# A nanobody interface on DOPA 4,5-dioxygenase

The starting design is a 118-residue nanobody that sets its three complementarity-determining regions (CDRs) and part of its framework against helices and loops of DOPA 4,5-dioxygenase from *Acinetobacter*. All structures and binding outcomes here are computed estimates, and none has been measured.

Target sequence: MNSRCQSMQYHAHIFFDLEDEQEIICLREHLLHIFPKRIFVGRLLNRAVGPLPKPMFQLEYENVDADYVHQMLSQECLGFSVLIHPILDHEIEAHTTYATWLGVPLELYLDKL

Starting design: EVQLVESGGGLVQAGGSLRLSCAASGSDLARSANRWYRQAPGKQRELVASIGFPGLIFYVDSVKGRFTISRDNAENTLYLQMNSLKPEDTAVYYCWDVSLERPRESYWGQGTQVTVSS

The two are predicted to dock like this:
Amino acid sequence: MNSRCQSMQYHAHIFFDLEDEQEIICLREHLLHIFPKRIFVGRLLNRAVGPLPKPMFQLEYENVDADYVHQMLSQECLGFSVLIHPILDHEIEAHTTYATWLGVPLELYLDKL
Amino acid sequence: EVQLVESGGGLVQAGGSLRLSCAASGSDLARSANRWYRQAPGKQRELVASIGFPGLIFYVDSVKGRFTISRDNAENTLYLQMNSLKPEDTAVYYCWDVSLERPRESYWGQGTQVTVSS
């Protein structure tokens, strides 16, 4: 039996408007403090990149942490749009069918996946 | 329905103080994220301070040490205590609310004018 069958990975993208950048810097530092180091917290990107339509930072984590991360994001990121998706070979389905939005959903640039 | 009503604005001399209130109905501020924004004439609206859920507090640099955001859960009211006011603080101040129960819906007050004379 291959133990890797249980290692589904997730990304979460926390989107923001530039007018709120100072607040999001504080929020990111807070998340860095409260999450264990196995939950990766990426740096801010202050422009749209690839399929992502707005500035954001991302989290990367394993399925074992997914319930904890998703609950914490629903509280700590209240007032921001958050895209949560698994990492799958079929990227369009990962970002659509299998994705979850916290807050207001955004339209992705799917042609850039 | 959610309603936010700001009060406490007015005319004050530089160096003075004001306390803004935002009374909420239809939303439980104890289970919300809240912000104060301000907008000066001819400028874009800017964030001033926030208190998140469960309670992370943030201030923009220009008001740190002078302004204090707080909530009174019994009165369901958001506050902004503004000390050492400067003419640059002259603006309409707006409160903002998003609740855990309706996380995709944000609400704004109508605003209260703050004018700081030099």
């Amino acid at each position: 039996m291959n133990s890797r069958c249980q290692s589904m990975q997730y990304h979460a993208h926390i989107f923001f408007d530039l007018e709120d950048e100072q607040e999001i810097i504080c929020l990111r530092e807070h998340l860095l403090h409260i999450f264990p180091k196995r939950i990766f917290v990426g740096r801010l990107l202050n422009r749209a990149v690839g399929p992502l339509p707005k500035p954001m930072f991302q989290l990367e984590y394993e399925n074992v942490d997914a319930d904890y991360v998703h609950q914490m994001l629903s509280q700590e990121c209240l007032g921001f749009s958050v895209l949560i998706h698994p990492i799958l070979d079929h990227e369009i389905e990962a970002h659509t069918t299998y994705a979850t939005w916290l807050g207001v959903p955004l339209e992705l640039y799917l042609d850039k996946l | 329905e959610v309603q936010l009503v700001e009060s406490g604005g007015g005319l004050v001399q530089a160096g003075g103080s004001l306390r803004l209130s935002c009374a909420a109905s239809g939303s439980d501020l104890a289970r919300s994220a809240n912000r104060w924004y301000r907008q000066a004439p001819g400028k874009q609206r800017e964030l001033v301070a926030s208190i998140g859920f469960p309670g992370l507090i943030f201030y923009v640099d220009s008001v740190k040490g002078r302004f204090t955001i707080s909530r009174d859960n019994a009165e369901n009211t958001l506050y902004l205590q503004m000390n050492s006011l400067k003419p640059e603080d002259t603006a309409v101040y707006y409160c903002w609310d998003v609740s855990l129960e309706r996380p995709r819906e944000s609400y704004w007050g109508q605003g209260t004018q703050v004018t700081v004379s030099s």

Numbering is sequential along each chain and follows no antibody scheme. The binder's Ala33, Val98 and Leu100 gather around target Leu78. Its Arg35 forms salt bridges with target Asp20 and Glu23, CDR2 lies along the helix carrying Glu23, and its Arg104 reaches the target backbone at Trp101 and Gly103. Each candidate is made from the working design, the best so far.

## Around target Leu78 and Gly103

The first candidate is L100Y+R104G, in CDR3. Leu100 rests against target Gln75 and Leu78, while Arg104 adds packing against target Gly103, Val104 and Pro105 to its backbone hydrogen bonds. Following these replacements, the binder is predicted to bind far less tightly. No reliable pose emerges. Glycine cannot reproduce the arginine's side-chain bonds, but the bulkier tyrosine may also be responsible.

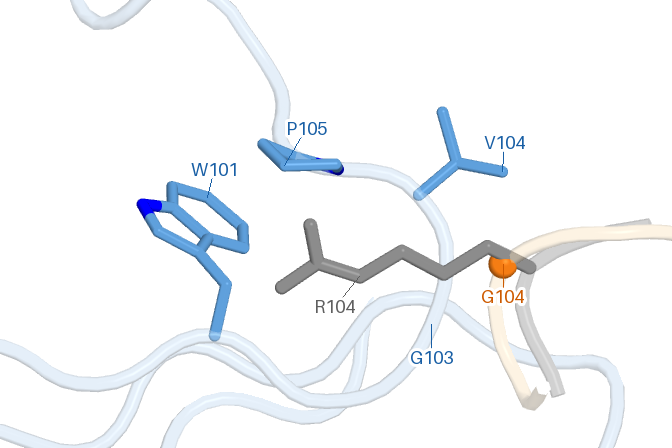
R104G beside target Trp101, Gly103, Val104 and Pro105, with the old side chain gray, the new residue orange and the target blue. Dashes in these pictures mark polar contacts in a single prediction; the text follows the consensus of the predictions, so the two can differ.

A33L enlarges a CDR1 alanine that touches target Leu78. Its modelled effect is to reduce binding sharply. The binder cannot be placed with confidence, which suggests that the space accommodates a methyl group but not a leucine.

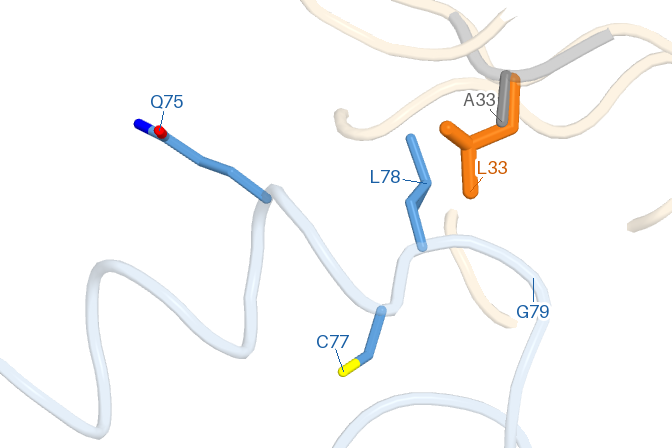
A33L, laid onto the earlier pose, with target Gln75, Cys77, Leu78 and Gly79.

F53I+R104H alters the CDR2 ring lying on target Gln75 and the arginine bonded to the target backbone. With this pair, predicted affinity falls steeply. The pose is uncertain. Histidine may be too short to make the same bonds, though its effect cannot be separated from the isoleucine's.

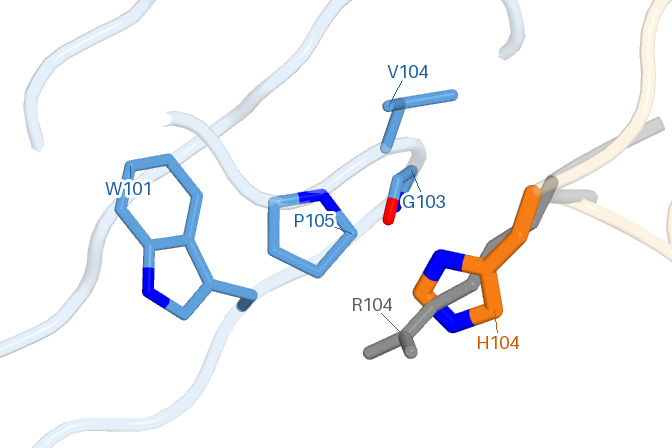
R104H with target Trp101, Gly103, Val104 and Pro105.

V98F puts an aromatic ring where a CDR3 valine meets target Leu78. This binder is expected to hold the target much less tightly. It finds no dependable orientation, plausibly because the ring crowds the leucine.

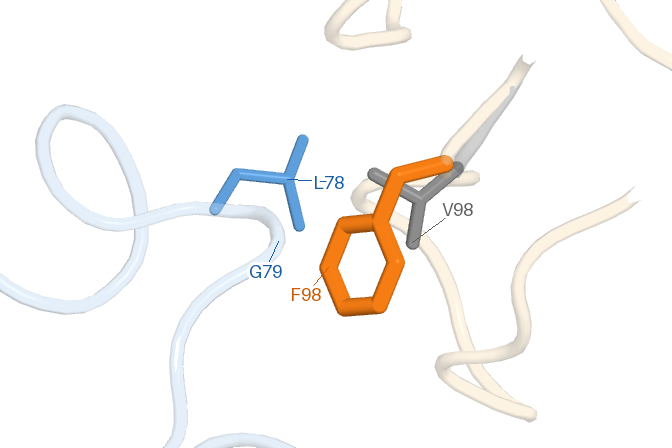
V98F, laid onto the earlier pose, with target Leu78 and Gly79.

S32T adds a methyl group to a CDR1 serine that only grazes target Leu78. The computed effect is a large reduction in binding. No pose is well defined, and so faint an original contact does not explain the loss.

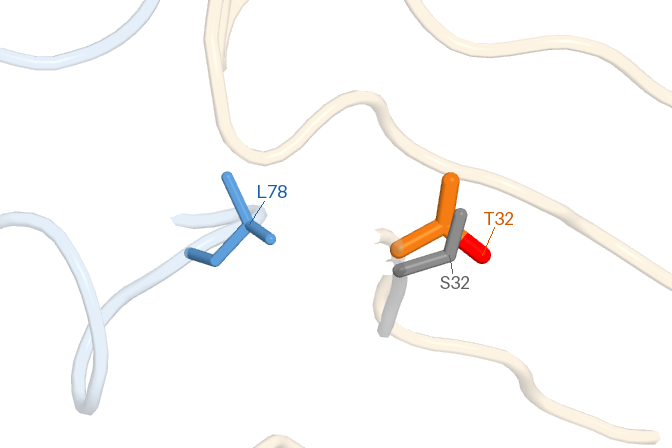
S32T, laid onto the earlier pose, with target Leu78.

R31N+R104K replaces a CDR1 arginine that brushes target Leu78 and the CDR3 arginine bonded to target Trp101 and Gly103. Affinity is predicted to decrease greatly. The complex has no trustworthy geometry. Lysine keeps the charge, so the guanidinium group's hydrogen bonding may be what matters, but Asn31 could also be the cause.

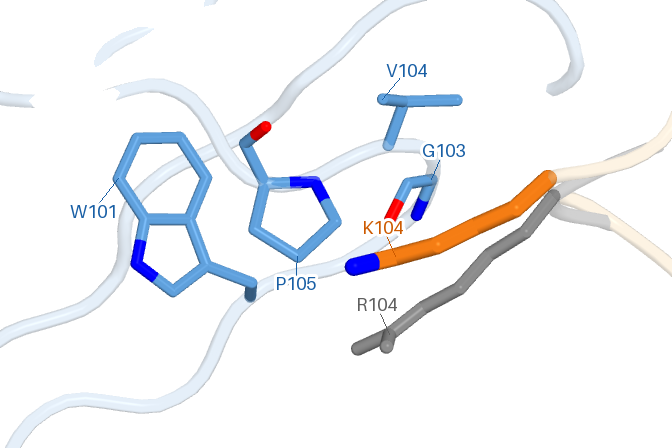
R104K, laid onto the earlier pose, with target Trp101, Gly103, Val104 and Pro105.

## CDR2 and the target helices

L56M+L100I, still made on the starting design, changes two leucines: one in CDR2 against target Leu27 and His30, the other in CDR3 against target Gln75 and Leu78. Following these replacements, the binder is predicted to bind more tightly, and it becomes the working design. Met56 keeps both partners, while Ile100 only skims target Ser74, Gln75 and Leu78. Target Gln22 gains packing from binder Val60 and a hydrogen bond from the backbone of binder Asp61. Flexible methionine may let the binder settle along the helix, although neither replacement is tested alone.

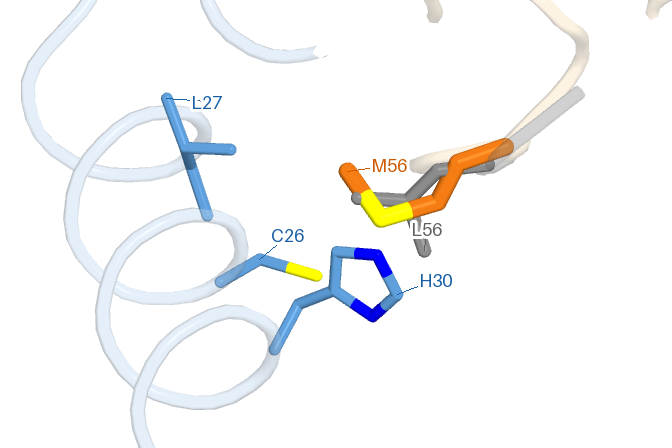
L56M with target Cys26, Leu27 and His30.

In S50N+F53L, both in CDR2, the serine being replaced hydrogen-bonds to target Glu23, and the phenylalanine now lies against target Gln75 and Leu78. The modelled effect is to weaken binding severely. No convincing pose remains. Asparagine may not match the geometry of the short hydroxyl, though the leucine could contribute.

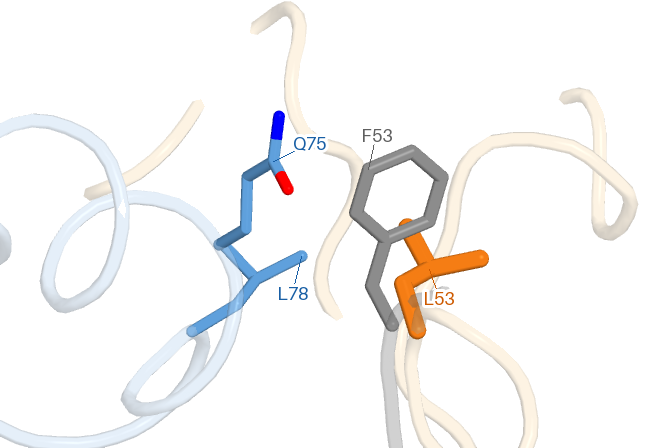
F53L, laid onto the earlier pose, with target Gln75 and Leu78.

S50Y+F53L changes the same contacts, with tyrosine at position 50. Predicted affinity drops far below that of the working design. Tyr50 presses on target Glu23 without the hydrogen bond, and Leu53 retains only target Leu78. Binder Pro54 and Met56 gain packing on target Glu76 and Cys26, respectively. However, target Asp20 loses its bonds to binder Arg35 and Tyr37, and target Glu19 its salt bridge to binder Arg45. The large ring may shift the binder away from these polar partners.

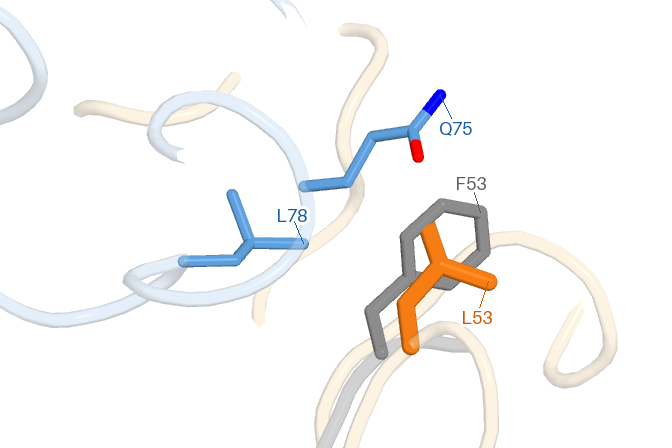
F53L with target Gln75 and Leu78.

F58L+S99A shrinks a CDR2 ring spanning target Gln22, Glu23 and Cys26, and a CDR3 serine at the edge of target Leu78. This binder is expected to bind much more weakly. Its placement is unresolved. Leucine probably covers the helix less well than a flat ring, though the lost serine hydroxyl may also matter.

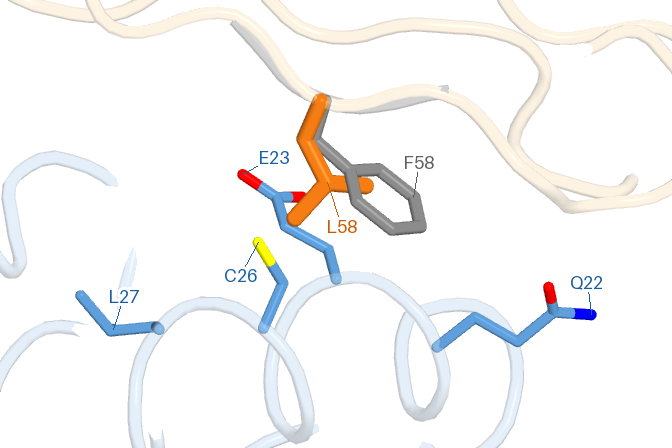
F58L, laid onto the earlier pose, with target Gln22, Glu23, Cys26 and Leu27.

## The target loops and Gln75

A33T+R104I places branched side chains where alanine touches target Leu78 and where arginine bonds to the target backbone. The computed effect is a large loss of binding. No reliable arrangement is found. Both crowding at position 33 and missing hydrogen bonds at 104 would agree with earlier candidates.

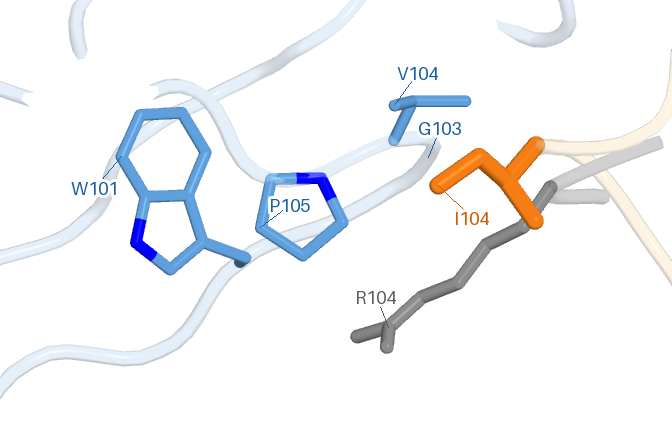
R104I, laid onto the earlier pose, with target Trp101, Gly103, Val104 and Pro105.

F53K+P103A replaces the ring on target Gln75 and Leu78, and a CDR3 proline lightly touching target Leu78 and Gly103. Affinity is predicted to decrease sharply. The pose is again doubtful. A charge beside the target leucine may be costly, as may a more flexible CDR3.

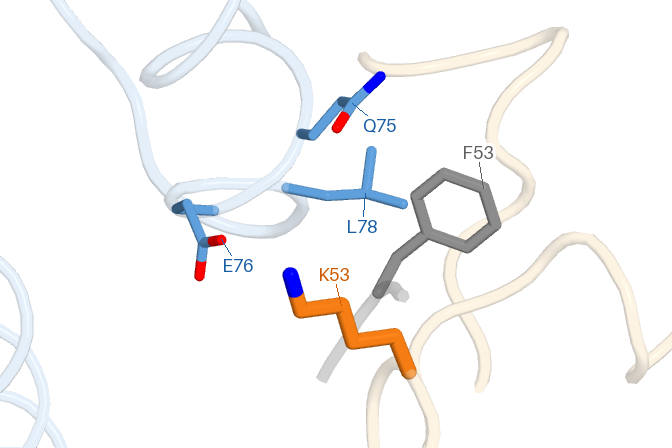
F53K, laid onto the earlier pose, with target Gln75, Glu76 and Leu78.

F53W+R104Y enlarges that same ring and substitutes tyrosine for the arginine reaching target Trp101 and Gly103. Following these replacements, the binder is modelled as binding far less tightly. No clear pose results. Tryptophan may be too bulky, and tyrosine is unlikely to reproduce the arginine's hydrogen bonds.

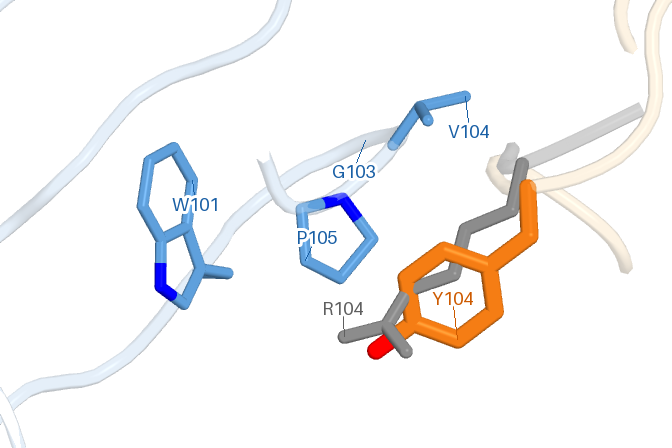
R104Y with target Trp101, Gly103, Val104 and Pro105.

A33L returns, now alongside Met56 and Ile100, at the alanine that still contacts target Leu78. Its predicted effect is again to reduce binding greatly. The binder has no settled position, and the repetition supports the inference that room here is limited.

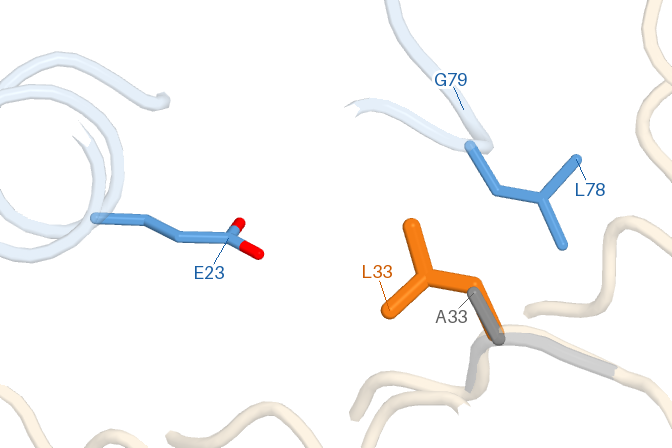
A33L, laid onto the earlier pose, with target Glu23, Leu78 and Gly79.

## The target surface from Gln75 to Phe80

P54L replaces a CDR2 proline that scarcely reaches target Glu76. With this replacement, affinity is expected to increase, and Leu54 joins the working design. The leucine lies against target Gln75 and Glu76, and binder Met56 extends its packing to target Cys26. The longer side chain probably covers surface that proline leaves exposed, and a freer backbone may help.

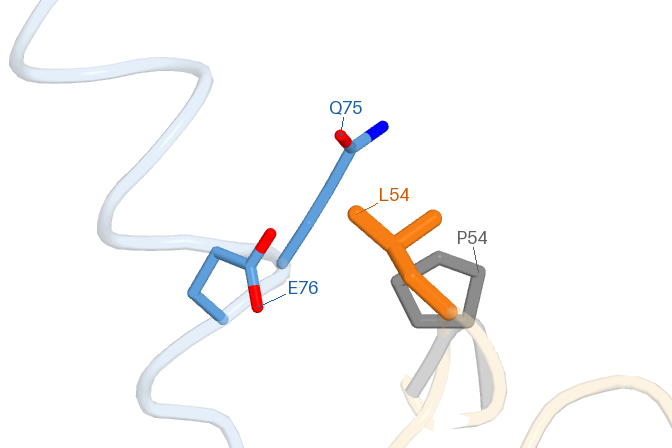
P54L with target Gln75 and Glu76.

G52F+F53L changes a CDR2 glycine with no steady target contact and the adjacent phenylalanine on target Gln75 and Leu78. This binder is predicted to bind more tightly, and both replacements are carried forward. Phe52 fits against target Glu23 and Phe80, while Leu53 keeps its predecessor's partners. Binder Arg35 trades its salt bridges with target Asp20 and Glu23 for a hydrogen bond to the backbone of target Gly79, and binder Tyr37 leaves target Glu19.

The added packing may outweigh those losses, though the gain belongs to the pair. Leucine is evidently acceptable at position 53 in this setting, which casts suspicion on the Ser50 replacements that accompany it in earlier candidates.

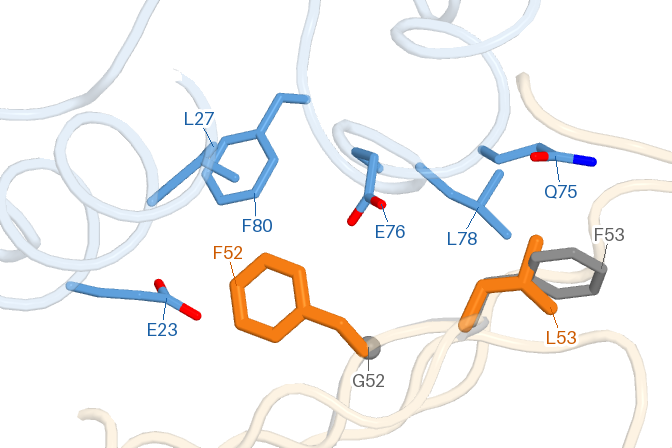
G52F+F53L with target Glu23, Leu27, Gln75, Glu76, Leu78 and Phe80.

A33P+W96Q alters the alanine on target Leu78 and a CDR3 tryptophan now in marginal contact with target Gly79. The modelled effect is a large reduction in binding, so the working design stands. No dependable pose is obtained. Proline may distort CDR1, or losing the tryptophan may unsettle the binder's own packing.

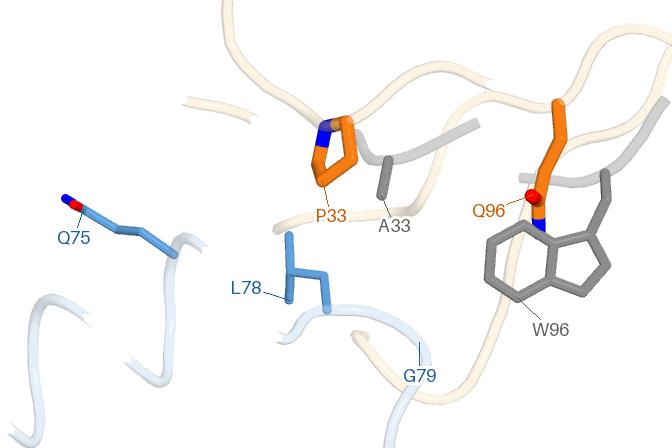
A33P+W96Q with target Gln75, Leu78 and Gly79.

## The interface as a whole

The best design carries G52F+F53L+P54L+L56M+L100I. It is predicted to bind far better than the starting design, through a well-defined interface.

Final sequence: EVQLVESGGGLVQAGGSLRLSCAASGSDLARSANRWYRQAPGKQRELVASIFLLGMIFYVDSVKGRFTISRDNAENTLYLQMNSLKPEDTAVYYCWDVSIERPRESYWGQGTQVTVSS

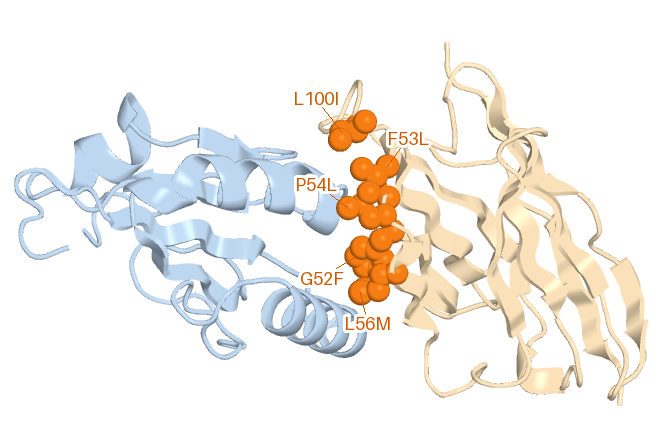
The final complex, with the target pale blue, the binder pale orange and side chains that differ from the start as orange spheres.

The predictions favor a broad hydrophobic CDR2 face. Phe52 meets target Glu23 and Phe80, leucines at 53 and 54 cover target Gln75, Glu76 and Leu78, and Met56 and Phe58 follow the target helix from Gln22 to His30, assisted by framework Leu47. Around target Leu78 they favor compact side chains, Ala33 and Val98, with aliphatic Ile100 nearby on target Gln75. The favored polar contacts run from Ser50 to target Glu23, and from Arg35 and Arg104 to the target backbone. The original Arg35 salt bridges appear dispensable.

The predictions most clearly disfavor added bulk at binder positions 32, 33 and 98, where single replacements isolate the effect. They also argue for keeping Ser50, Phe58 and Arg104, and against a charge or a larger ring at position 53, although that evidence comes only from paired replacements.